Editing a minibinder against a YdhG-like protein

The target is a YdhG-like domain-containing protein from Vibrio. The site is mostly helical, a hydrophobic patch accompanied by charged and polar side chains.

Target sequence: MQYDLDVRSDHKTLFLLIRRILIEDFKLLETRKQRITSYSTPNGGVCHMRTTKSGVDIGFLKGIHMIDTYNKLTGTGKVMRVLSIKDAELKIIIHYLSQAIKISTTTR

Starting binder, 63 residues: QPLSEFEKLTRAETFLLILFVKMDVPESRMDEAEAVAEELVARPISREELKAELRRRFPPEAQ

A model of the two together, with the target as the first chain:
């Protein structure tokens, strides 16, 4: 599973820091899939996360509805956007996570 | 197992940032809110006293 790679990555400290925020602070349900780890509410999926060579990528399933205040969102998909994190920039991380959770609790 | 200094600092900042989100502090005032919180925690203060003072400084109607 991708999770087993993530917890052994050079970026495991950052991955585990964000994972703790998702589970303990935002109370999301973790589902570990073969190629990625997903985070959801009872209303549906919020994001998925994996390590990369450069850091941690967080894919927001409804990212097109997010306000990209820090110009950090990428992606060319219809709805999904990606935040690529290299450092523990908590203000930026929590800004995007809190938006994604709010959007997921609001019916589209 | 004991938390590293990095982990302790990140948990404290995470608590504050999530608190500001729950209080509907606008993103444009997050740096201001952090500065106020740093001032307050430089003194002996309970979490409830901290929340009350932050609510006074950043009321939802004033935003």
């Amino acid at each position: 599973m991708q999770y087993d790679l993530d917890v052994r990555s050079d970026h495991k400290t950052l991955f585990l820091l964000i994972r703790r925020i998702l589970i303990e602070d935002f109370k999301l349900l973790e589902t570990r899939k073969q190629r990625i780890t997903s985070y959801s509410t009872p209303n549906g999926g919020v994001c998925h996360m994996r390590t990369t060579k450069s850091g941690v990528d967080i894919g927001f399933l409804k990212g097109i509805h997010m306000i990209d205040t820090y110009n950090k969102l990428t992606g060319t998909g219809k709805v999904m956007r990606v935040l690529s994190i290299k450092d523990a920039e908590l203000k930026i991380i929590i800004h995007y996570l809190s938006q994604a959770i709010k959007i997921s609790t609001t019916t589209r | 197992q004991p938390l590293s200094e990095f982990e302790k600092l990140t948990r404290a900042e995470t608590f504050l940032l999530i608190l500001f989100v729950k209080m509907d502090v606008p993103e444009s005032r997050m740096d201001e809110a952090e500065a106020v919180a740093e001032e307050l925690v430089a003194r002996p203060i309970s979490r409830e006293e901290l929340k009350a003072e932050l609510r006074r400084r950043f009321p939802p109607e004033a935003q």

All structures and binding outcomes here are computational predictions, and none comes from an experiment. Each step edits the best design so far, and residues belong to the binder unless identified as the target's.

Step 1. Should I worry that tryptophan in place of Leu3 and tyrosine in place of Leu17 might wreck binding?

Result: Yes, predicted binding is far worse, with no reliable placement on the target. Leu3, in a loop, has no steady contact, but Leu17 in the first helix rests against target Leu90, Lys91 and Ile94. A bulky, hydroxyl-tipped ring may fit poorly there.

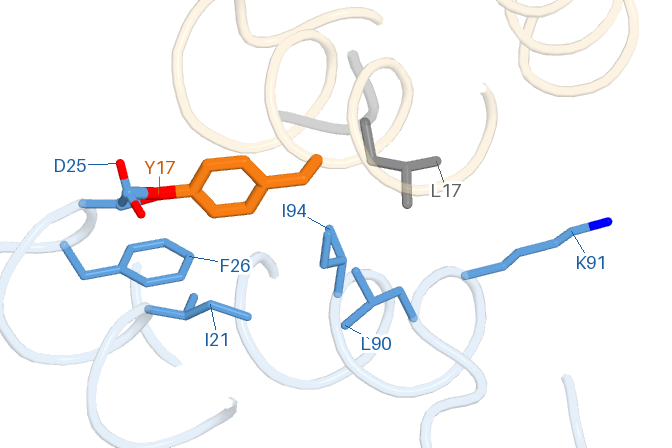
Tyrosine in place of Leu17, with the old side chain gray, the new one orange, and target residues including Leu90, Lys91 and Ile94 blue. The close-ups each come from a single predicted structure, whose polar contacts are dashed; the discussion ignores those that don't recur across predictions.

Step 2. With asparagine in place of Arg11 and valine in place of Thr14, is the binder at least as good as the start?

Result: No, it is predicted to fall far short, and its position is uncertain. In the first helix, Arg11 forms a salt bridge with target Asp25 while lying against the like-charged target Arg20, and Thr14 meets target Ile21 and Ile94. Asparagine cannot keep the bridge and valine removes a hydroxyl, and either loss could matter.

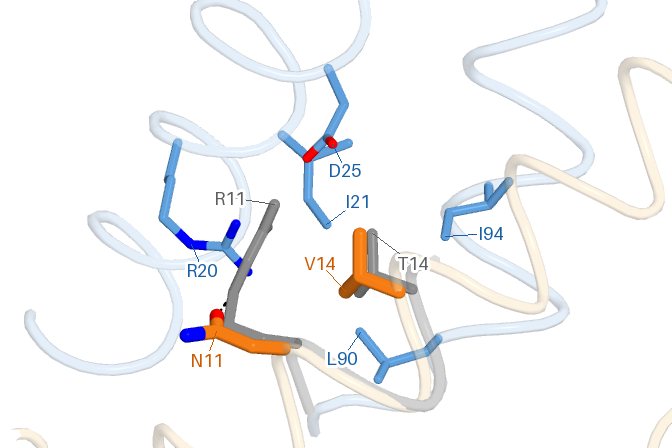
Asparagine in place of Arg11 and valine in place of Thr14, near target Arg20, Ile21 and Asp25.

Step 3. Do glutamate in place of Thr14 and phenylalanine in place of Glu27 help or harm?

Result: They greatly harm predicted binding, and no clear complex emerges. Glu27, in a loop, hydrogen-bonds to target Tyr70 and His95, which phenylalanine's side chain cannot do. Glutamate at 14 would also bring charge to a hydrophobic spot.

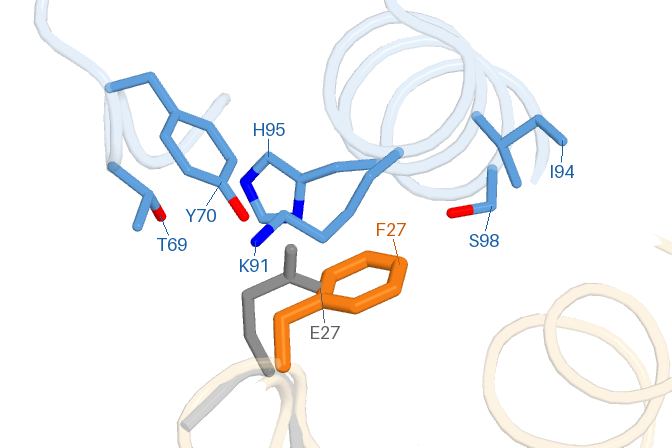
Phenylalanine in place of Glu27, overlaid on the earlier pose by target Tyr70 and His95.

Step 4. Might alanine in place of Thr10, valine in place of Glu34 and glycine in place of Ile45 spoil binding?

Result: No, they are predicted to enhance it, and all three are carried forward. Thr10 in the first helix sits against target Leu17 and Leu90, which alanine only grazes. Positions 34, in the second helix, and 45, in a loop, have no steady target contact before or after.

Elsewhere, Met30 and Asp31 settle against target Lys91, while Arg11 loses its salt bridge, Phe6 leaves target Leu17 and Thr14 leaves target Ile94. The smaller alanine may let the binder sit differently, but no single edit can be credited.

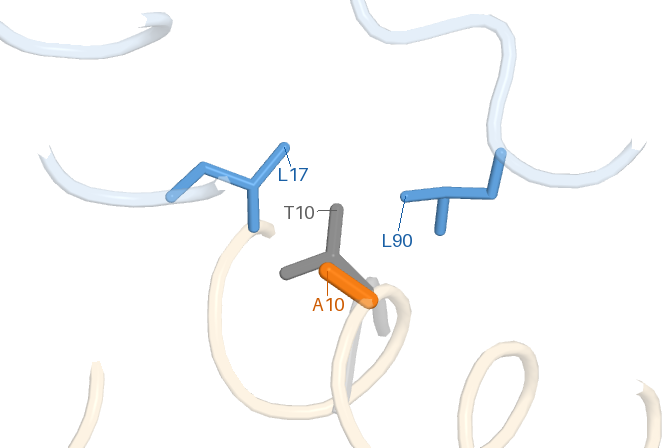
Alanine in place of Thr10, beside target Leu17 and Leu90.

Step 5. Does a variant with phenylalanine in place of Arg11 and glutamine in place of Asp31 match the best design so far?

Result: No, it falls far below in the prediction and finds no dependable position. Phenylalanine removes a like charge beside target Arg20, but glutamine gives up the second helix's salt bridge to target Lys91, possibly outweighing any relief.

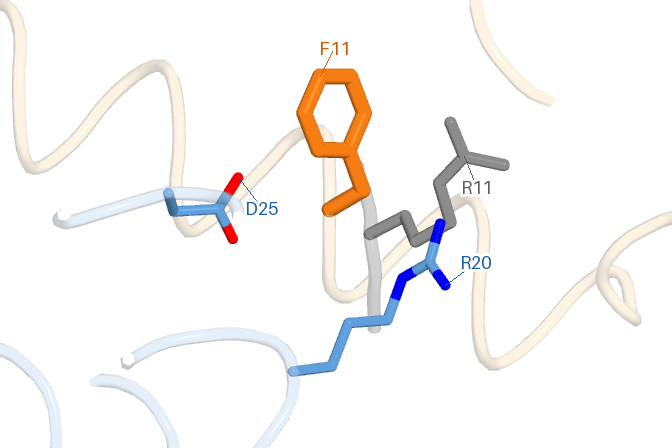
Phenylalanine in place of Arg11, near target Arg20 and Asp25.

Step 6. Are leucine in place of Phe6 and leucine in place of Glu27 helpful or harmful?

Result: Very harmful to computed binding, leaving the arrangement unresolved. Phe6, in the first helix, now only brushes target Ala88. The likelier cost is at 27, where leucine cannot hydrogen-bond to target Tyr70 and His95.

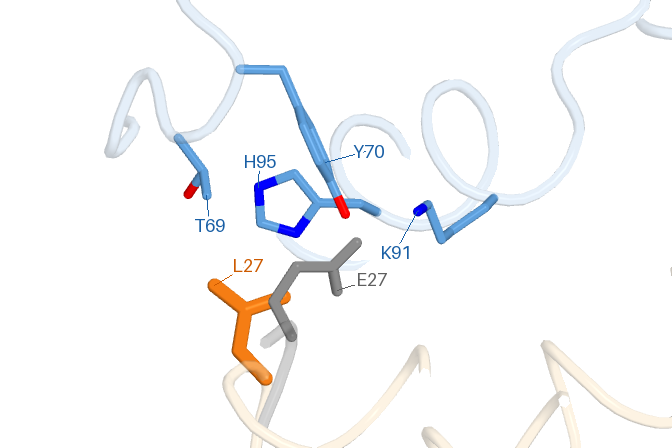
Leucine in place of Glu27, near target Tyr70 and His95.

Step 7. Are isoleucine in place of Thr14 and leucine in place of Val21 cause for concern?

Result: Yes, binding is expected to worsen sharply, with no convincing fit. Thr14 touches target Ile21, and Val21, further along the first helix, touches target Ser98. Both edits add bulk, which may hold the helix off the surface.

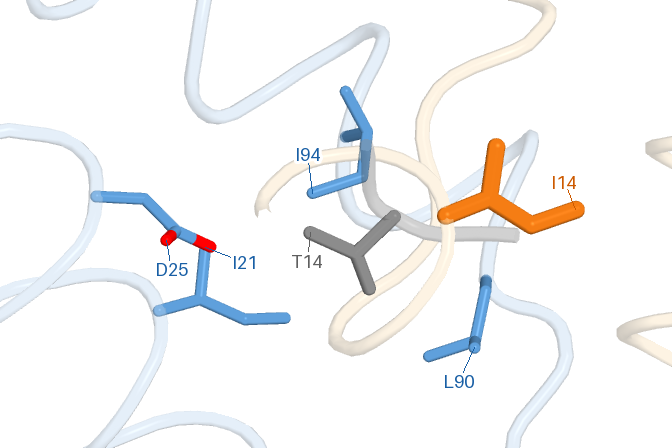
Isoleucine in place of Thr14, near target Ile21 and Ile94.

Step 8. With aspartate in place of Glu27 and glutamine in place of Asp31, does the binder hold its ground?

Result: No, modelled binding drops steeply and the placement becomes doubtful. Aspartate keeps the charge but is one carbon shorter, so it may not reach target Tyr70 and His95. The salt bridge to target Lys91 is again forfeited, so length alone cannot be blamed.

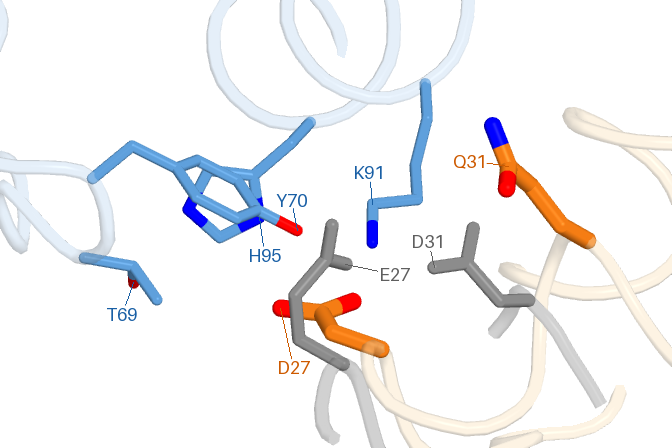
Aspartate in place of Glu27 and glutamine in place of Asp31, near target Tyr70, Lys91 and His95.

Step 9. Plainly, do leucine in place of Ala10 and glutamine in place of Met30 help or harm?

Result: They harm predicted binding badly, and no trustworthy complex forms. Leucine may crowd target Leu17 and Leu90, which alanine just reaches. In the second helix, polar glutamine may cover the hydrocarbon stem of target Lys91 less well than methionine.

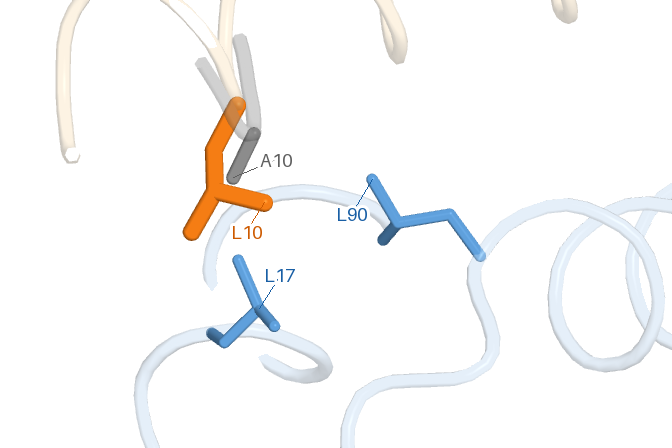
Leucine in place of Ala10, beside target Leu17 and Leu90.

Step 10. Should I be wary of isoleucine in place of Ala12, leucine in place of Phe20 and arginine in place of Pro60?

Result: Yes, predicted binding is much weaker, with no settled position. None of these residues, two in the first helix and one in a loop, steadily touches the target, so contacts do not explain the loss.

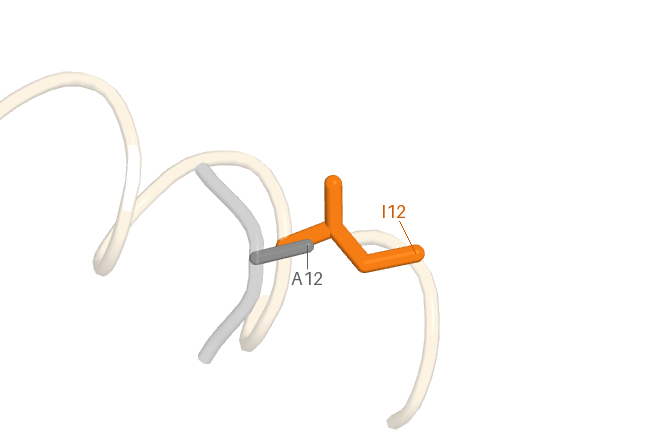
Isoleucine in place of Ala12, with no target residue close enough to draw.

Step 11. Do phenylalanine in place of Ala10, tyrosine in place of Arg11 and tyrosine in place of Glu27 clear the bar set by the best design so far?

Result: No, the prediction misses it widely and cannot place the binder reliably. Large rings would have to fit beside target Leu17 and Leu90, against target Arg20, and next to target Tyr70 and His95. Crowding is plausible at any of these spots.

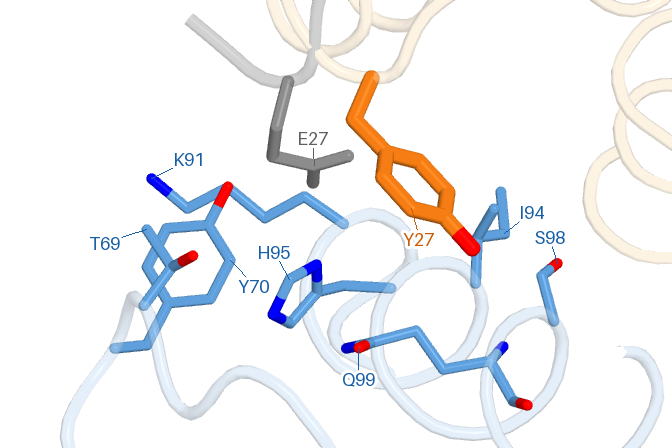
Tyrosine in place of Glu27, near target Tyr70, His95 and Ser98.

Step 12. Does binding gain or lose from threonine in place of Ala10 and glutamate in place of Val34?

Result: It loses heavily in the prediction, and the bound arrangement is unclear. This restores the starting sequence except for Gly45, so glycine alone does not deliver the gain of step 4. Ala10 beside target Leu17 and Leu90, Val34 outside the interface, or both appear to matter.

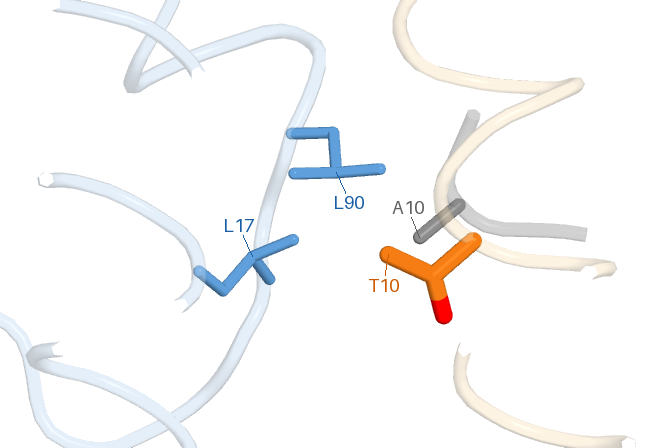
Threonine in place of Ala10, beside target Leu17 and Leu90.

Step 13. Could tyrosine in place of Thr14, valine in place of Glu27 and glutamate in place of Asp31 undermine binding?

Result: Yes, computed binding is far poorer, without a credible fit. Tyrosine may be too large against target Ile21, and valine cannot hydrogen-bond to target Tyr70 and His95. Glutamate keeps the charge facing target Lys91 but alters its reach.

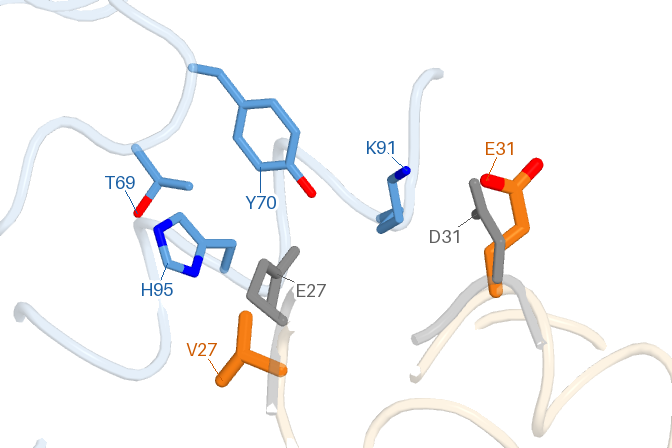
Valine in place of Glu27 and glutamate in place of Asp31, overlaid on the earlier pose by target Tyr70, Lys91 and His95.

Step 14. With tyrosine in place of Phe6, aspartate in place of Leu17 and glutamine in place of Glu27, does the binder measure up?

Result: No, it is predicted to fall far behind, its position undetermined. Aspartate is the most drastic edit, putting charge where leucine covers target Leu90 and Ile94. Tyrosine adds only a hydroxyl near target Ala88, and glutamine can still form hydrogen bonds.

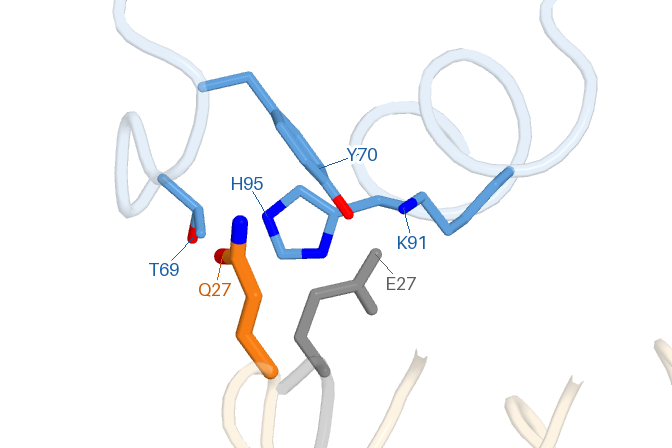
Glutamine in place of Glu27, overlaid on the earlier pose by target Tyr70 and His95.

Step 15. Do leucine in place of Arg11 and proline in place of Asp31 aid or hinder binding?

Result: They severely hinder modelled binding, and no firm placement appears. Leucine removes the like charge near target Arg20, but proline cannot pair with target Lys91 and, lacking a backbone amide hydrogen, may distort the second helix.

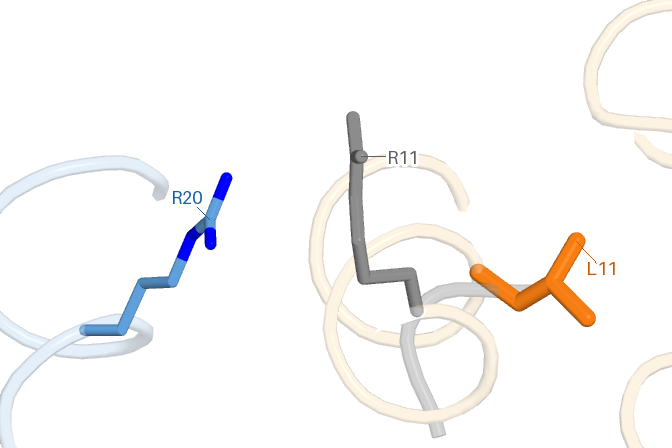
Leucine in place of Arg11, beside target Arg20.

Step 16. Should I worry about leucine in place of Phe20 and glutamine in place of Glu27?

Result: No, they are predicted to enhance binding greatly, and both are carried forward. Gln27 keeps the hydrogen bonds and close contact with target Tyr70 and His95, while position 20 still has no steady contact. Arg11 also regains its salt bridge to target Asp25.

Glutamine offers glutamate's reach without its charge, which may make it easier to shield from water, though the leucine could contribute through the binder's fold. Each edit appeared earlier, in steps 10 and 14, suggesting that those losses involved the accompanying edits.

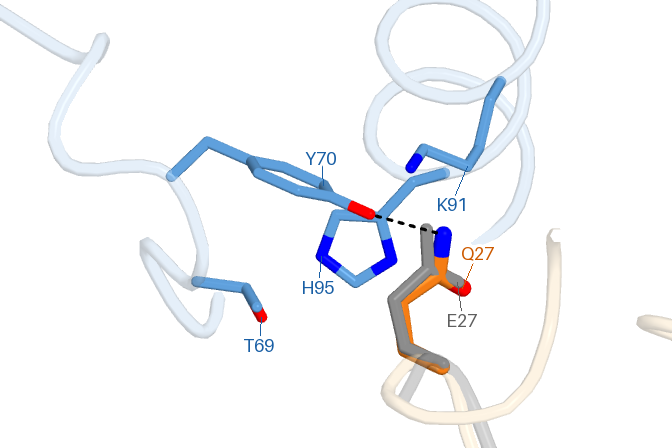
Glutamine in place of Glu27, near target Tyr70 and His95.

Step 17. Does a variant with alanine in place of Glu13, glutamate in place of Thr14 and threonine in place of Leu17 equal the best design so far?

Result: No, predicted binding falls far short, and the binder sits differently. Glu13 lies against target Leu90, whereas alanine only skims target Ile21, Leu90, Ile93 and Ile94. Position 17 trades target Leu90, Lys91 and Ile94 for target Phe26. Glu14 still touches target Ile21 and gains a salt bridge to target Arg20, but lies near the like-charged target Asp25. The new bridge apparently cannot repay the lost packing.

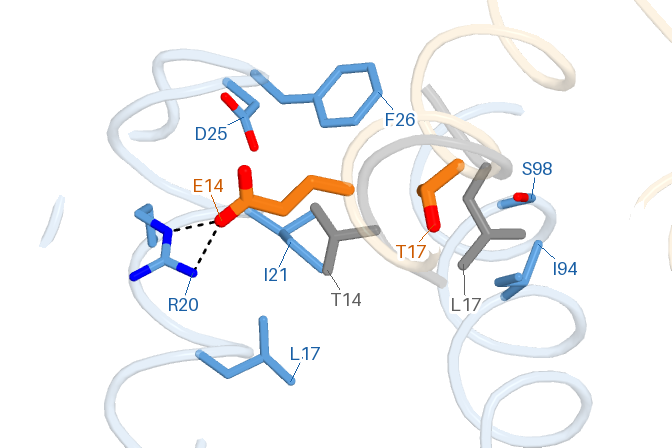
Threonine in place of Leu17 and glutamate in place of Thr14, with the old binder overlaid on the new pose by target Arg20, Asp25 and Phe26.

Step 18. Do threonine in place of Leu17 and isoleucine in place of Lys22 help or harm?

Result: They do great harm to predicted binding, leaving the complex ill-defined. Lys22, in the first helix, has no steady target contact. Suspicion falls on threonine, probably too short and polar to cover target Leu90, Lys91 and Ile94.

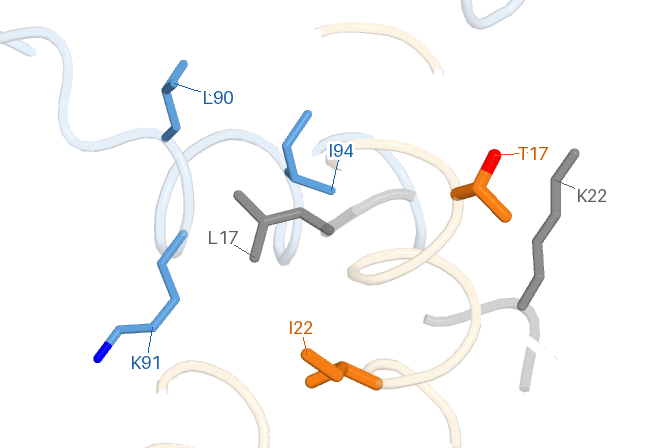
Threonine in place of Leu17 and isoleucine in place of Lys22, overlaid on the earlier pose by target Leu90, Lys91 and Ile94.

Step 19. Do alanine in place of Glu13 and threonine in place of Leu17 put binding at risk?

Result: Yes, it is expected to be far worse, with no reliable position. Both edits shorten side chains that meet target Leu90, probably thinning the packing there. This is step 17 without Glu14, so the predicted loss does not require that added charge.

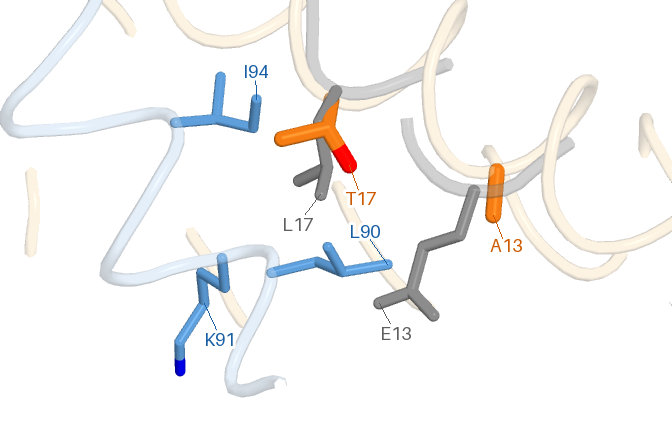
Alanine in place of Glu13 and threonine in place of Leu17, overlaid on the earlier pose by target Leu90, Lys91 and Ile94.

The best design overall comes from step 16: QPLSEFEKLARAETFLLILLVKMDVPQSRMDEAVAVAEELVARPGSREELKAELRRRFPPEAQ

It carries Ala10, Leu20, Gln27, Val34 and Gly45, and is predicted to bind far better than the start, with a confidently modelled interface.

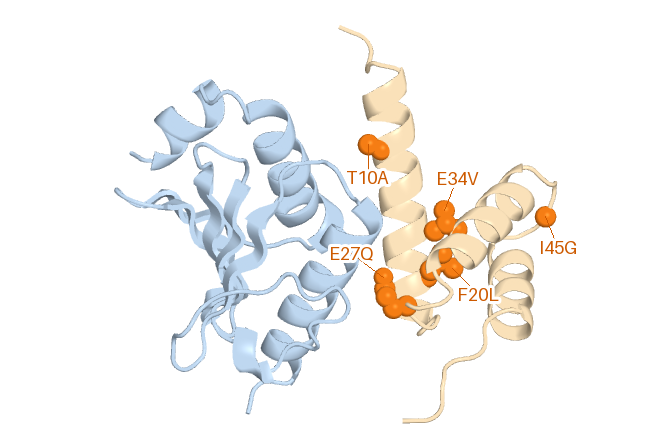
The final complex, with the target pale blue, the binder pale orange and side chains that differ from the start as orange spheres.

The predictions favor a first helix that covers the hydrophobic patch: Leu17 on target Leu90, Lys91 and Ile94, Ile18 on target Asp25, Phe26 and Ile94, Glu13 on target Leu90, and Phe6 on target Leu17. Among these they favor small side chains, alanine at 10 and threonine at 14. The preferred polar contacts are Gln27 hydrogen-bonding to target Tyr70 and His95, Arg11 pairing with target Asp25, and Asp31 pairing with target Lys91, with Met30 alongside.

They argue against added bulk at 10 and 14, polar or charged residues at 17, shorter, hydrophobic or aromatic ones at 27, and loss of the charges at 11 and 31. Because every step combines edits, these preferences are inferences, and step 10 warns that even positions outside the interface are not free to change.